The target is KdsC, a 3-deoxy-D-manno-octulosonate 8-phosphate phosphatase from Gammaproteobacteria: MTFLDRPDEALTPAQRAAGIRLAVFDVDGVMTDGRLYLGPDGGETKTMHIRDGLGLKRLSAAGVEIAVISGRPSPPVAARLADLGVQEVHMACDDKTAKLAELREARSLADGQIAVMGDDLPDLDIMRSAGLALTVADAVPEIREIAHWVSAAPGGHGAVREACELIIAAVEAD

The starting design is a 76-residue minibinder: MKLIRYARYKAEDLSPEQAEEIIDELLEELGEEPEESVEIDYESGVLFTIVTEDYVIWLFVSKETKTVYSWLFRRE

Predicted structure:
Amino acid sequence: MTFLDRPDEALTPAQRAAGIRLAVFDVDGVMTDGRLYLGPDGGETKTMHIRDGLGLKRLSAAGVEIAVISGRPSPPVAARLADLGVQEVHMACDDKTAKLAELREARSLADGQIAVMGDDLPDLDIMRSAGLALTVADAVPEIREIAHWVSAAPGGHGAVREACELIIAAVEAD
Amino acid sequence: MKLIRYARYKAEDLSPEQAEEIIDELLEELGEEPEESVEIDYESGVLFTIVTEDYVIWLFVSKETKTVYSWLFRRE
């Protein structure tokens, strides 16, 4: 088996996507443009793209579970994700590596079956561990360097939809 | 604040009684009384936020997916 493994052979993003069973997304800078509109009462506003919502629903319908891991608490984001039917909505998580390990172990998944989409340094370690590391066009350089795939759109402008369609096409073609 | 518990499950009945029962059971488990309670209606569901001395609870009851989401956070 080892001589057939060819561990140094590069896989395309589509080839990596074919085996994905869990897709993990960040919120800020991925589903949003990363901006915070801060109010005088300490509230914050951010925008999410409707096109990403349909992408997430389509991805779930294709049999891929979706998890969101965010370091920030946001009731309206949590409500939106719940309304979209996202299976795992983990807000206010400061250790993304630990949370990902928890989700992986609960599902008995191999690293190669997990996709992670992030845009900034808190996502670096979980993206490095993923079978498919995805990012957005405007991600920080460190993240773009290790990603297997980079969206055409920036965060919050349909990048998540593009990632969803990549995975859907690969999973359904197998 | 920091997430300490998350749950998601199907709800065949999206009644306010069901949501209240879930919240009451969790408050009894925590041994604390609510200090603040906020209910926000969205087109496809309702988000309940309950604040106690040490905890924050979010409960989302989705009409669209007939699903209940529950979050428990430690305030500090």
């Amino acid at each position: 088996m080892t001589f057939l493994d060819r561990p140094d052979e590069a896989l395309t993003p589509a080839q990596r996507a074919a085996g994905i069973r869990l897709a993990v997304f960040d919120v800020d800078g991925v589903m949003t443009d990363g901006r915070l509109y801060l109010g005088p009462d300490g509230g914050e506003t951010k925008t999410m793209h409707i096109r990403d919502g349909l992408g997430l629903k389509r991805l779930s319908a294709a049999g891929v579970e979706i998890a969101v891991i965010s370091g920030r608490p946001s009731p309206p984001v949590a409500a939106r994700l719940a309304d979209l039917g996202v299976q795992e909505v983990h807000m206010a998580c400061d250790d993304k590596t630990a949370k990902l390990a928890e989700l992986r172990e609960a599902r008995s998944l191999a690293d190669g079956q997990i996709a992670v989409m992030g845009d900034d340094l808190p996502d670096l370690d979980i993206m490095r561990s993923a079978g498919l590391a995805l990012t957005v066009a405007d991600a920080v350089p460190e993240i773009r360097e290790i990603a297997h795939w980079v969206s055409a759109a920036p965060g919050g402008h349909g990048a998540v939809r593009e990632a969803c369609e990549l995975i859907i096409a690969a999973v359904e073609a197998d | 604040m920091k997430l300490i518990r998350y749950a998601r499950y199907k709800a065949e009945d999206l009644s306010p009684e069901q949501a209240e029962e879930i919240i009451d059971e969790l408050l009894e488990e925590l041994g604390e009384e609510p200090e603040e309670s906020v209910e926000i209606d969205y087109e496809s569901g309702v988000l309940f936020t309950i604040v106690t001395e040490d905890y924050v609870i979010w409960l989302f009851v989705s009409k669209e997916t007939k699903t209940v989401y529950s979050w428990l956070f430690r305030r500090e």

The site on the target comprises a helical face (P75, A78, A79, A82, D83), a strand (E88 to M91) and their flanking loops. The binder covers it with a five-stranded sheet rich in aromatic side chains. All structures and outcomes here are computed by a structural model, so the effects are plausible but unverified.

## Variant 1: positions 2, 8 and 42

Changing K to L at position 2, R to H at 8 and Y to R at 42 is predicted to reduce affinity greatly. The binder's L2 rests on target D94, H8 stays against target Q87, and R42 adds a salt bridge to target D83. Binder Y69, however, loses its packing on target V89. These contacts do not explain so large a drop.

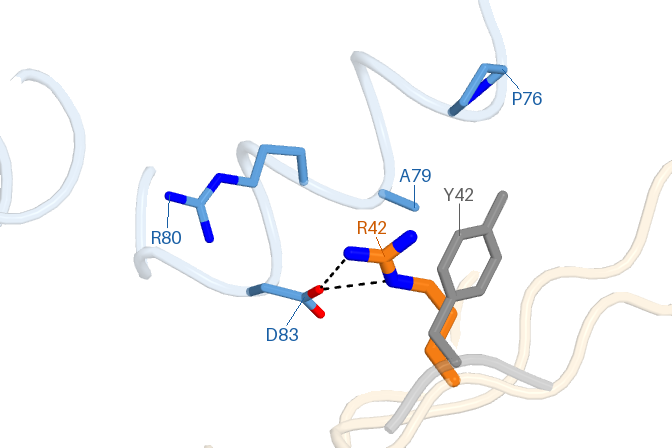
Y to R at position 42 near target A79 and D83, with the old side chain gray, the new one orange and target residues blue. These views use one predicted model apiece and draw its polar contacts as dashes; the text goes by what most predictions agree on, which may be fewer bonds.

## Variant 2: positions 6, 64 and 65

If we change Y to L at position 6, E to S at 64 and T to L at 65, we expect looser binding. On the binder's first strand, L6 still packs on target E88, V89 and H90 but lacks the tyrosine's hydrogen bonds to target backbone. Binder loop residues S64 and L65 gain contacts with target D83, while binder L3 loses its backbone hydrogen bond to target A92. The losses along the target strand may outweigh the gains.

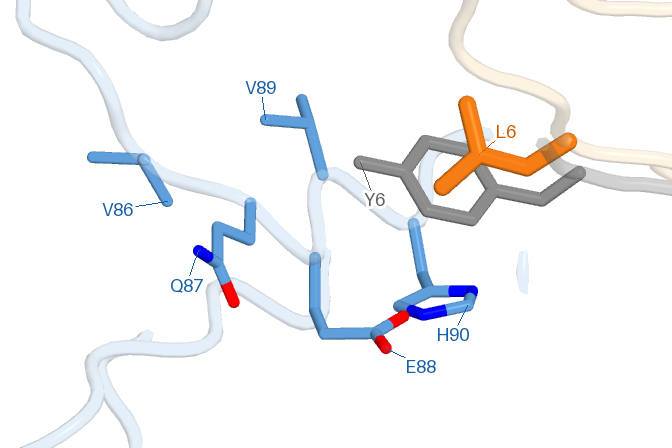
Y to L at position 6 beside target E88, V89 and H90.

## Variant 3: position 47

After changing L to H at position 47, predicted binding is far worse than that of the best design so far, still the starting design. The leucine, on the third strand, packs on target P75; with histidine, the model cannot place the binder reliably. A polar ring probably makes a poor partner for the nonpolar proline.

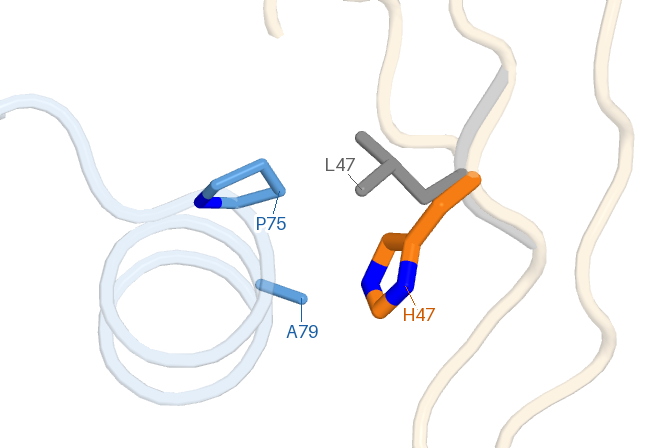
L to H at position 47 near target P75 and A79, overlaid on the earlier pose.

## Variant 4: positions 58, 60 and 69

The prediction places W to S at position 58, F to I at 60 and Y to L at 69 far below the best design so far. The original rings cover the target helix from P75 to D83, and binder Y69 also hydrogen bonds to target backbone. No dependable complex emerges, perhaps because the smaller side chains leave too much of this surface uncovered.

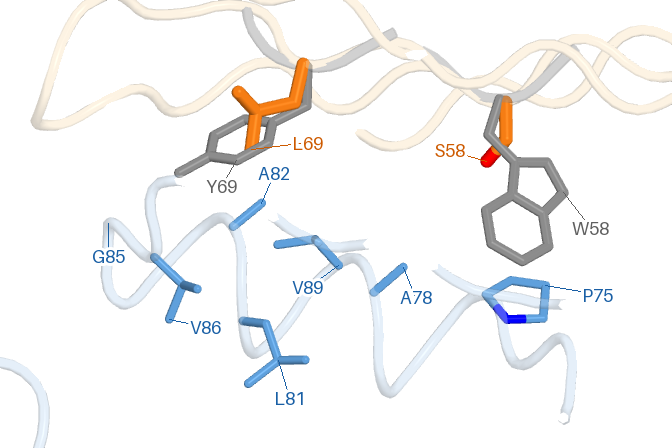
W to S at position 58 and Y to L at 69 near target P75, A78, A82 and V89, overlaid on the earlier pose.

## Variant 5: position 6

Changing Y to N at position 6 lowers predicted affinity. The binder's N6 keeps a hydrogen bond to the backbone of target V89 but gives up the packing on target E88 to H90. Other contacts shift, and the backbone bond to target A92 disappears again. A hydrogen bond alone seems unable to replace the ring.

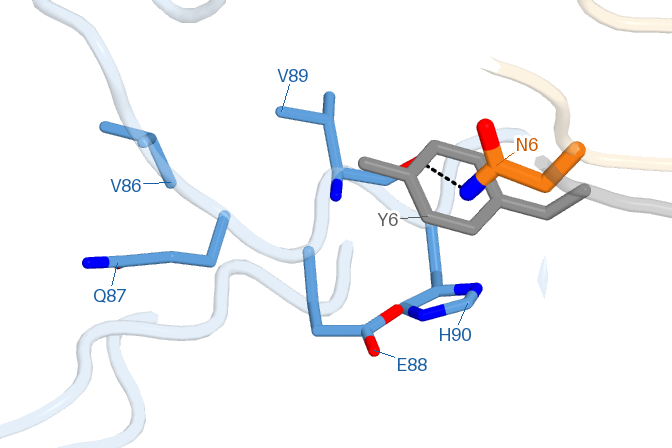
Y to N at position 6 beside target E88, V89 and H90.

## Variant 6: position 44

If we change S to R at position 44, we expect much looser binding. The loop serine hydrogen bonds to target D83. Arginine could in principle pair with that acid, yet the binder's placement becomes uncertain. The side chain may be too long, or be repelled by target R80.

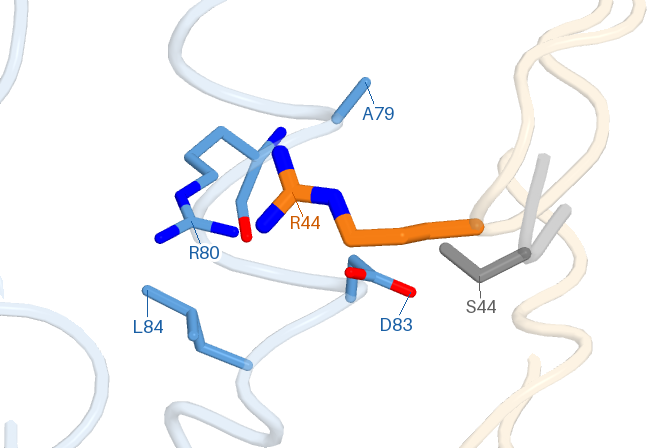
S to R at position 44 near target R80 and D83, overlaid on the earlier pose.

## Variant 7: position 8

With R changed to D at position 8, modelled binding is far worse than that of the best design so far. The arginine lies against target Q87, whereas the aspartate variant yields no trustworthy arrangement. Its short side chain may miss that packing and bring negative charge near target E88.

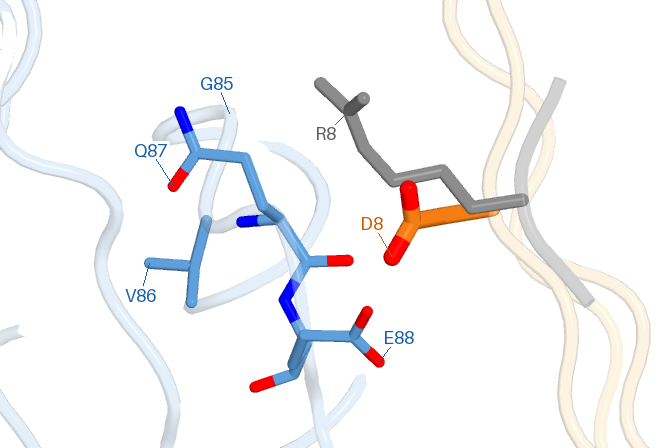
R to D at position 8 near target Q87 and E88, overlaid on the earlier pose.

## Variant 8: position 58

The prediction puts W to L at position 58 far below the best design so far. From the fourth strand, the tryptophan spans target P73, S74, P75, A78 and M91. With leucine, the model finds no reliable fit, suggesting that this patch needs a broad side chain as well as a hydrophobic one.

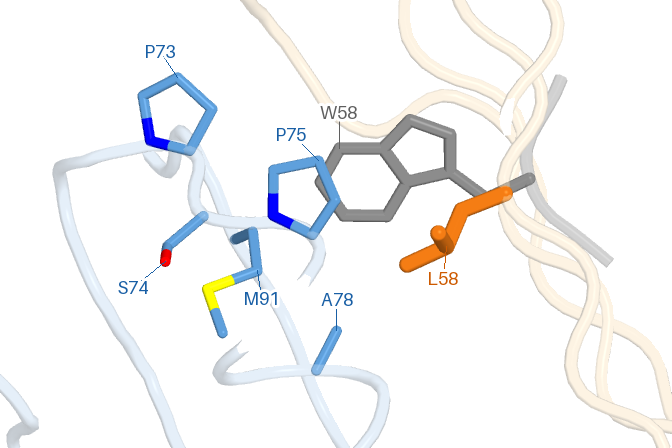
W to L at position 58 near target P73, P75, A78 and M91.

## Variant 9: positions 6, 47 and 60

Changing Y to W at position 6, L to F at 47 and F to I at 60 sharply reduces predicted affinity. The original residues touch the target's strand, P75 and helical face, respectively. The reshaped binder has no well-defined position, and the loss cannot be assigned to any one change.

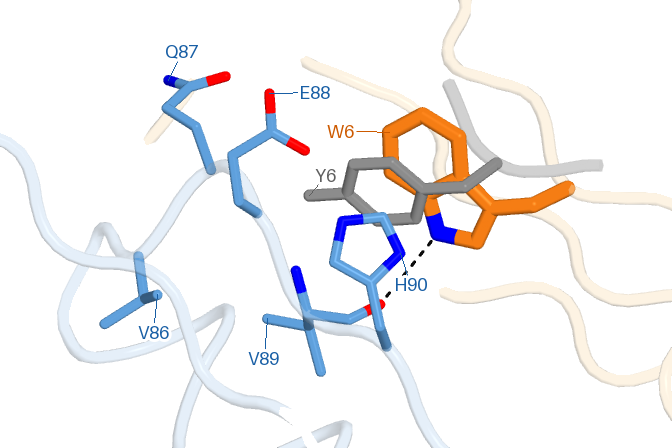
Y to W at position 6 beside target E88, V89 and H90.

## Variant 10: position 3

If we change L to F at position 3, we expect looser binding. The leucine packs on target H90, and its backbone hydrogen bonds to target A92. Phenylalanine loses both and only grazes target M91, A92 and K99, while binder Y6 loses part of its hold. The ring probably unsettles the first strand.

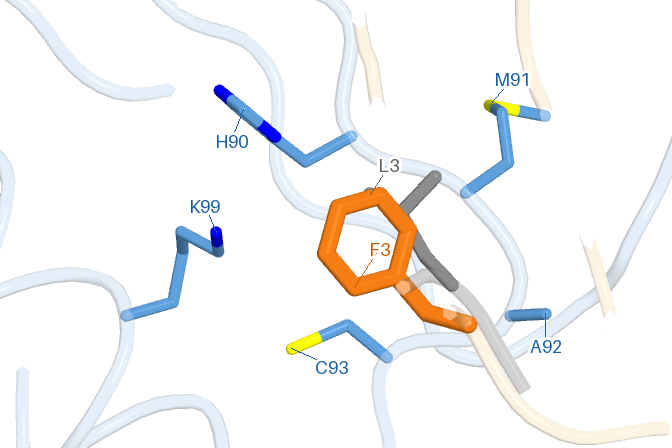
L to F at position 3 near target H90, A92 and K99.

## Variant 11: position 3

After changing L to E at position 3, predicted binding is far better than that of the best design so far. The binder's E3 keeps the H90 packing and A92 backbone bond, and also packs on target C93. Its carboxylate hydrogen bonds to target H90 and the M91 backbone and forms a salt bridge with target K99. It appears to satisfy polar groups that leucine cannot. This change is carried forward.

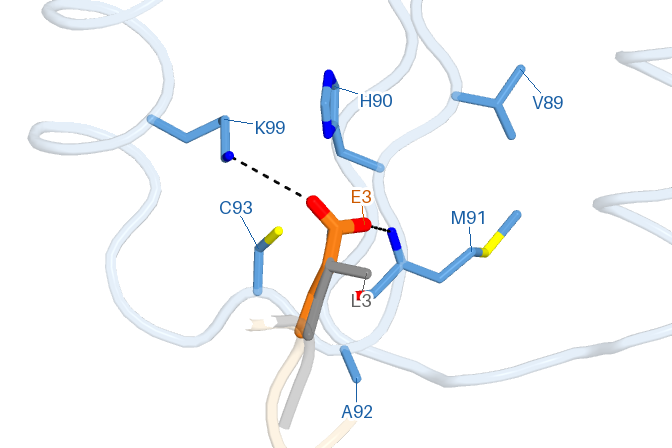
L to E at position 3 near target H90, M91, C93 and K99.

## Variant 12: positions 8, 13 and 65

The prediction places R to N at position 8, D to N at 13 and T to V at 65 below the best design so far. The binder's N8 trades packing on target Q87 for a hydrogen bond to its backbone. Binder position 13 stays clear of the target, and V65 only brushes it. The lost packing may matter, but with contacts gained elsewhere the cause is unclear.

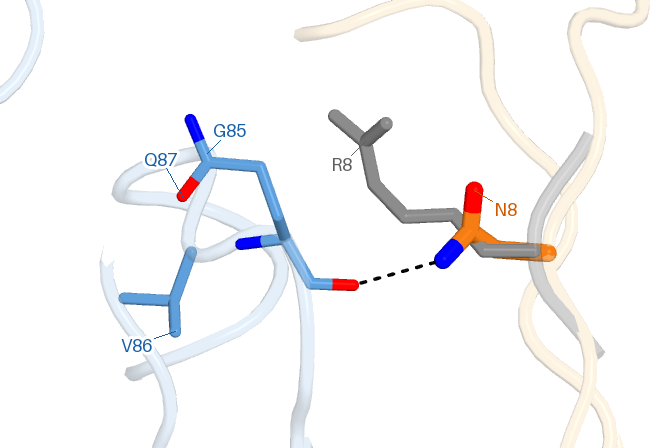
R to N at position 8 beside target Q87.

## Variant 13: positions 6, 60 and 64

Changing Y to F at position 6, F to Y at 60 and E to N at 64 enhances predicted affinity. The binder's F6 keeps its packing on target E88 to H90, though the hydroxyl's hydrogen bonds are gone. Binder Y60 still covers target A79 and A82 and now hydrogen bonds to target D83, while N64 removes a negative charge near that acid. Binder S62 and T65 also engage D83 as S44 lets go. Better company for D83 may explain the gain, although no change is tested alone. All three are carried forward.

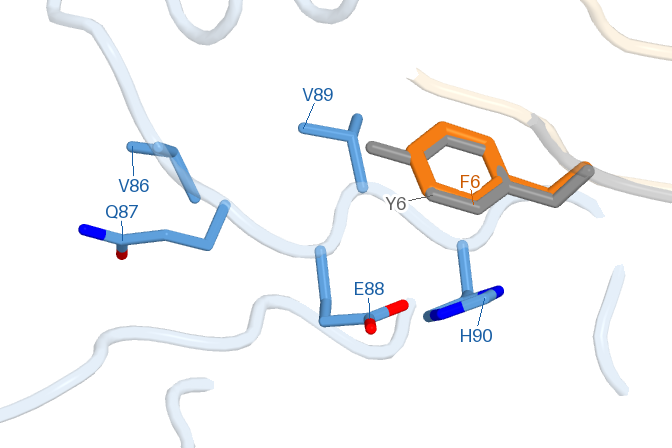
Y to F at position 6 beside target E88, V89 and H90.

## Variant 14: position 62

If we change S to A at position 62, we expect binding to hold about steady. The serine's hydrogen bond to target D83 is lost, as is the packing of binder T65 there. Both appear dispensable, perhaps because binder Y60 still serves the acid. The best design so far keeps S62.

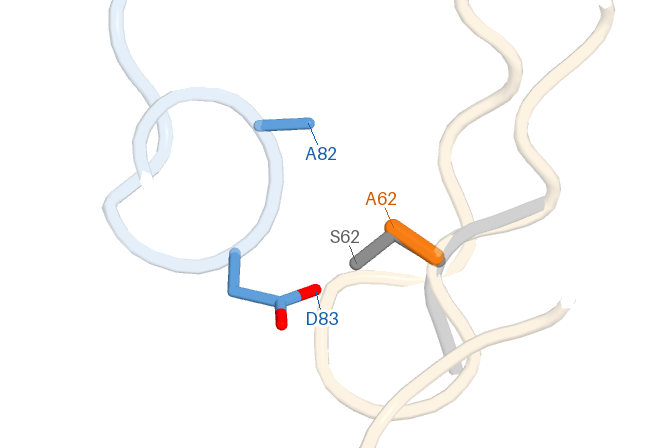
S to A at position 62 near target A82 and D83.

## Variant 15: positions 2, 3 and 73

With K to W at position 2, E to K at 3 and F to W at 73, modelled binding is far worse than that of the best design so far. The model no longer settles on a complex. The binder's K3 would face the like charge of target K99, and W73 may crowd target M91 and A92, where the phenylalanine packs. Their separate effects, and that of binder W2, are unknown.

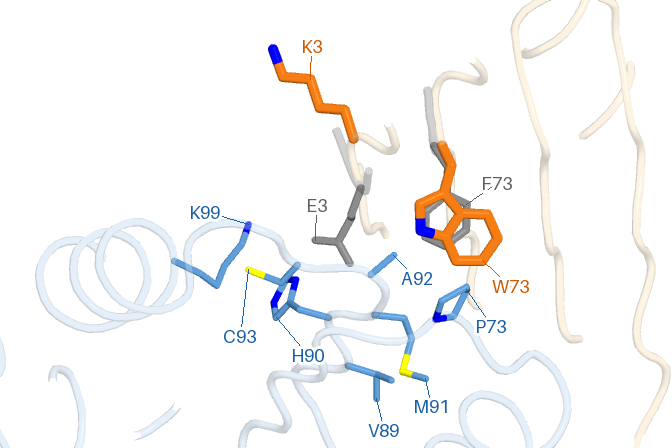
E to K at position 3 and F to W at 73 near target H90, M91, A92 and K99.

## Variant 16: position 56

The prediction puts V to E at position 56 about level with the best design so far. Neither side chain makes lasting contact with the target, which probably explains the tolerance. The binder keeps V56.

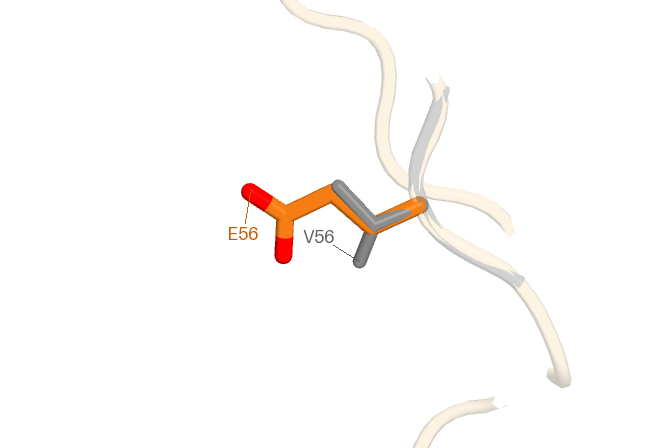
V to E at position 56, with no target residue close enough to draw.

## Variant 17: position 9

Changing Y to F at position 9 is predicted to be roughly neutral for affinity. Although on the first strand, neither ring engages the target, so the hydroxyl has no interface bond to lose. The binder keeps Y9.

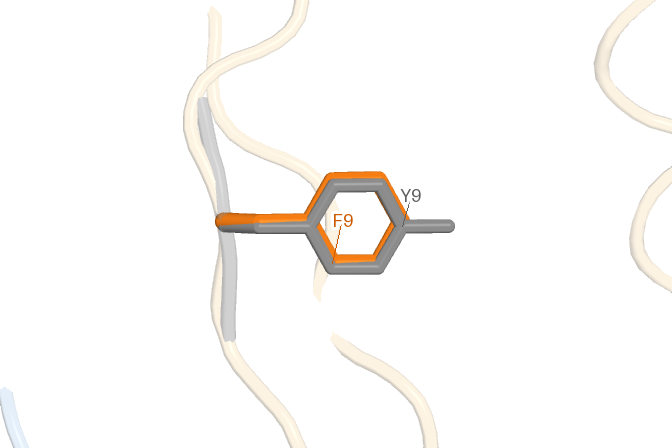
Y to F at position 9, with no target residue close enough to draw.

## Variant 18: position 62

If we change S to K at position 62, we expect much looser binding. Lysine might seem a natural partner for target D83, but no convincing complex results. Since alanine is tolerated here, lysine's size or charge is a likelier cause than the lost serine hydrogen bond.

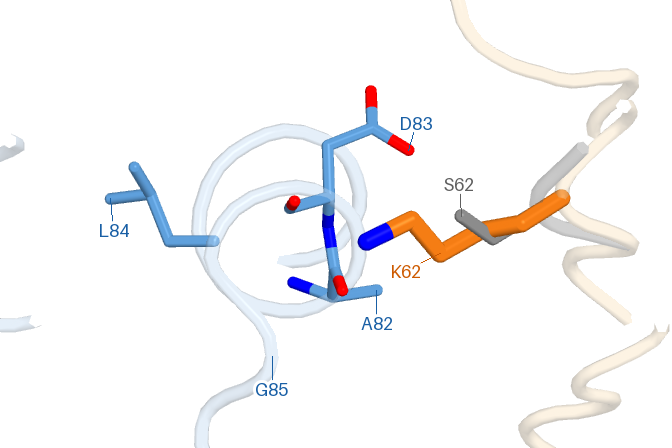
S to K at position 62 near target A82 and D83, overlaid on the earlier pose.

## What the target wants

The best design overall is variant 13, with E3, F6, Y60 and N64. It has a confidently modelled interface and is predicted to bind far better than the start.

Its sequence is: MKEIRFARYKAEDLSPEQAEEIIDELLEELGEEPEESVEIDYESGVLFTIVTEDYVIWLYVSKNTKTVYSWLFRRE

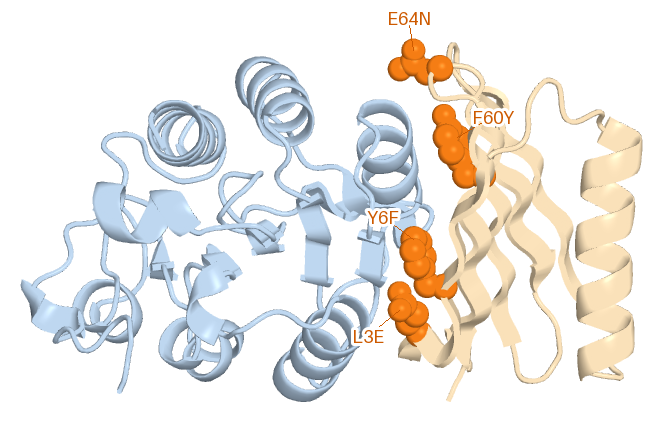
The final complex, with the target pale blue, the binder pale orange and side chains that differ from the start as orange spheres.

Along the target strand, the predictions favor glutamate at binder position 3 for target H90 and K99, a six-membered aromatic ring at 6, and arginine at 8 against target Q87. Over the nonpolar patch around target P75, they favor leucine at binder position 47 and tryptophan at 58. Binder Y69, W71 and F73 complete the cover from target A82 to A92, though none is tested alone.

Around target D83, the predictions favor neutral partners: tyrosine at binder position 60 and asparagine at 64, supported only as a set with F6, and a small residue at 62. They argue against long basic side chains at binder positions 44 and 62, phenylalanine at 3, aspartate at 8, histidine at 47, and shrinking the rings at 6 or 58.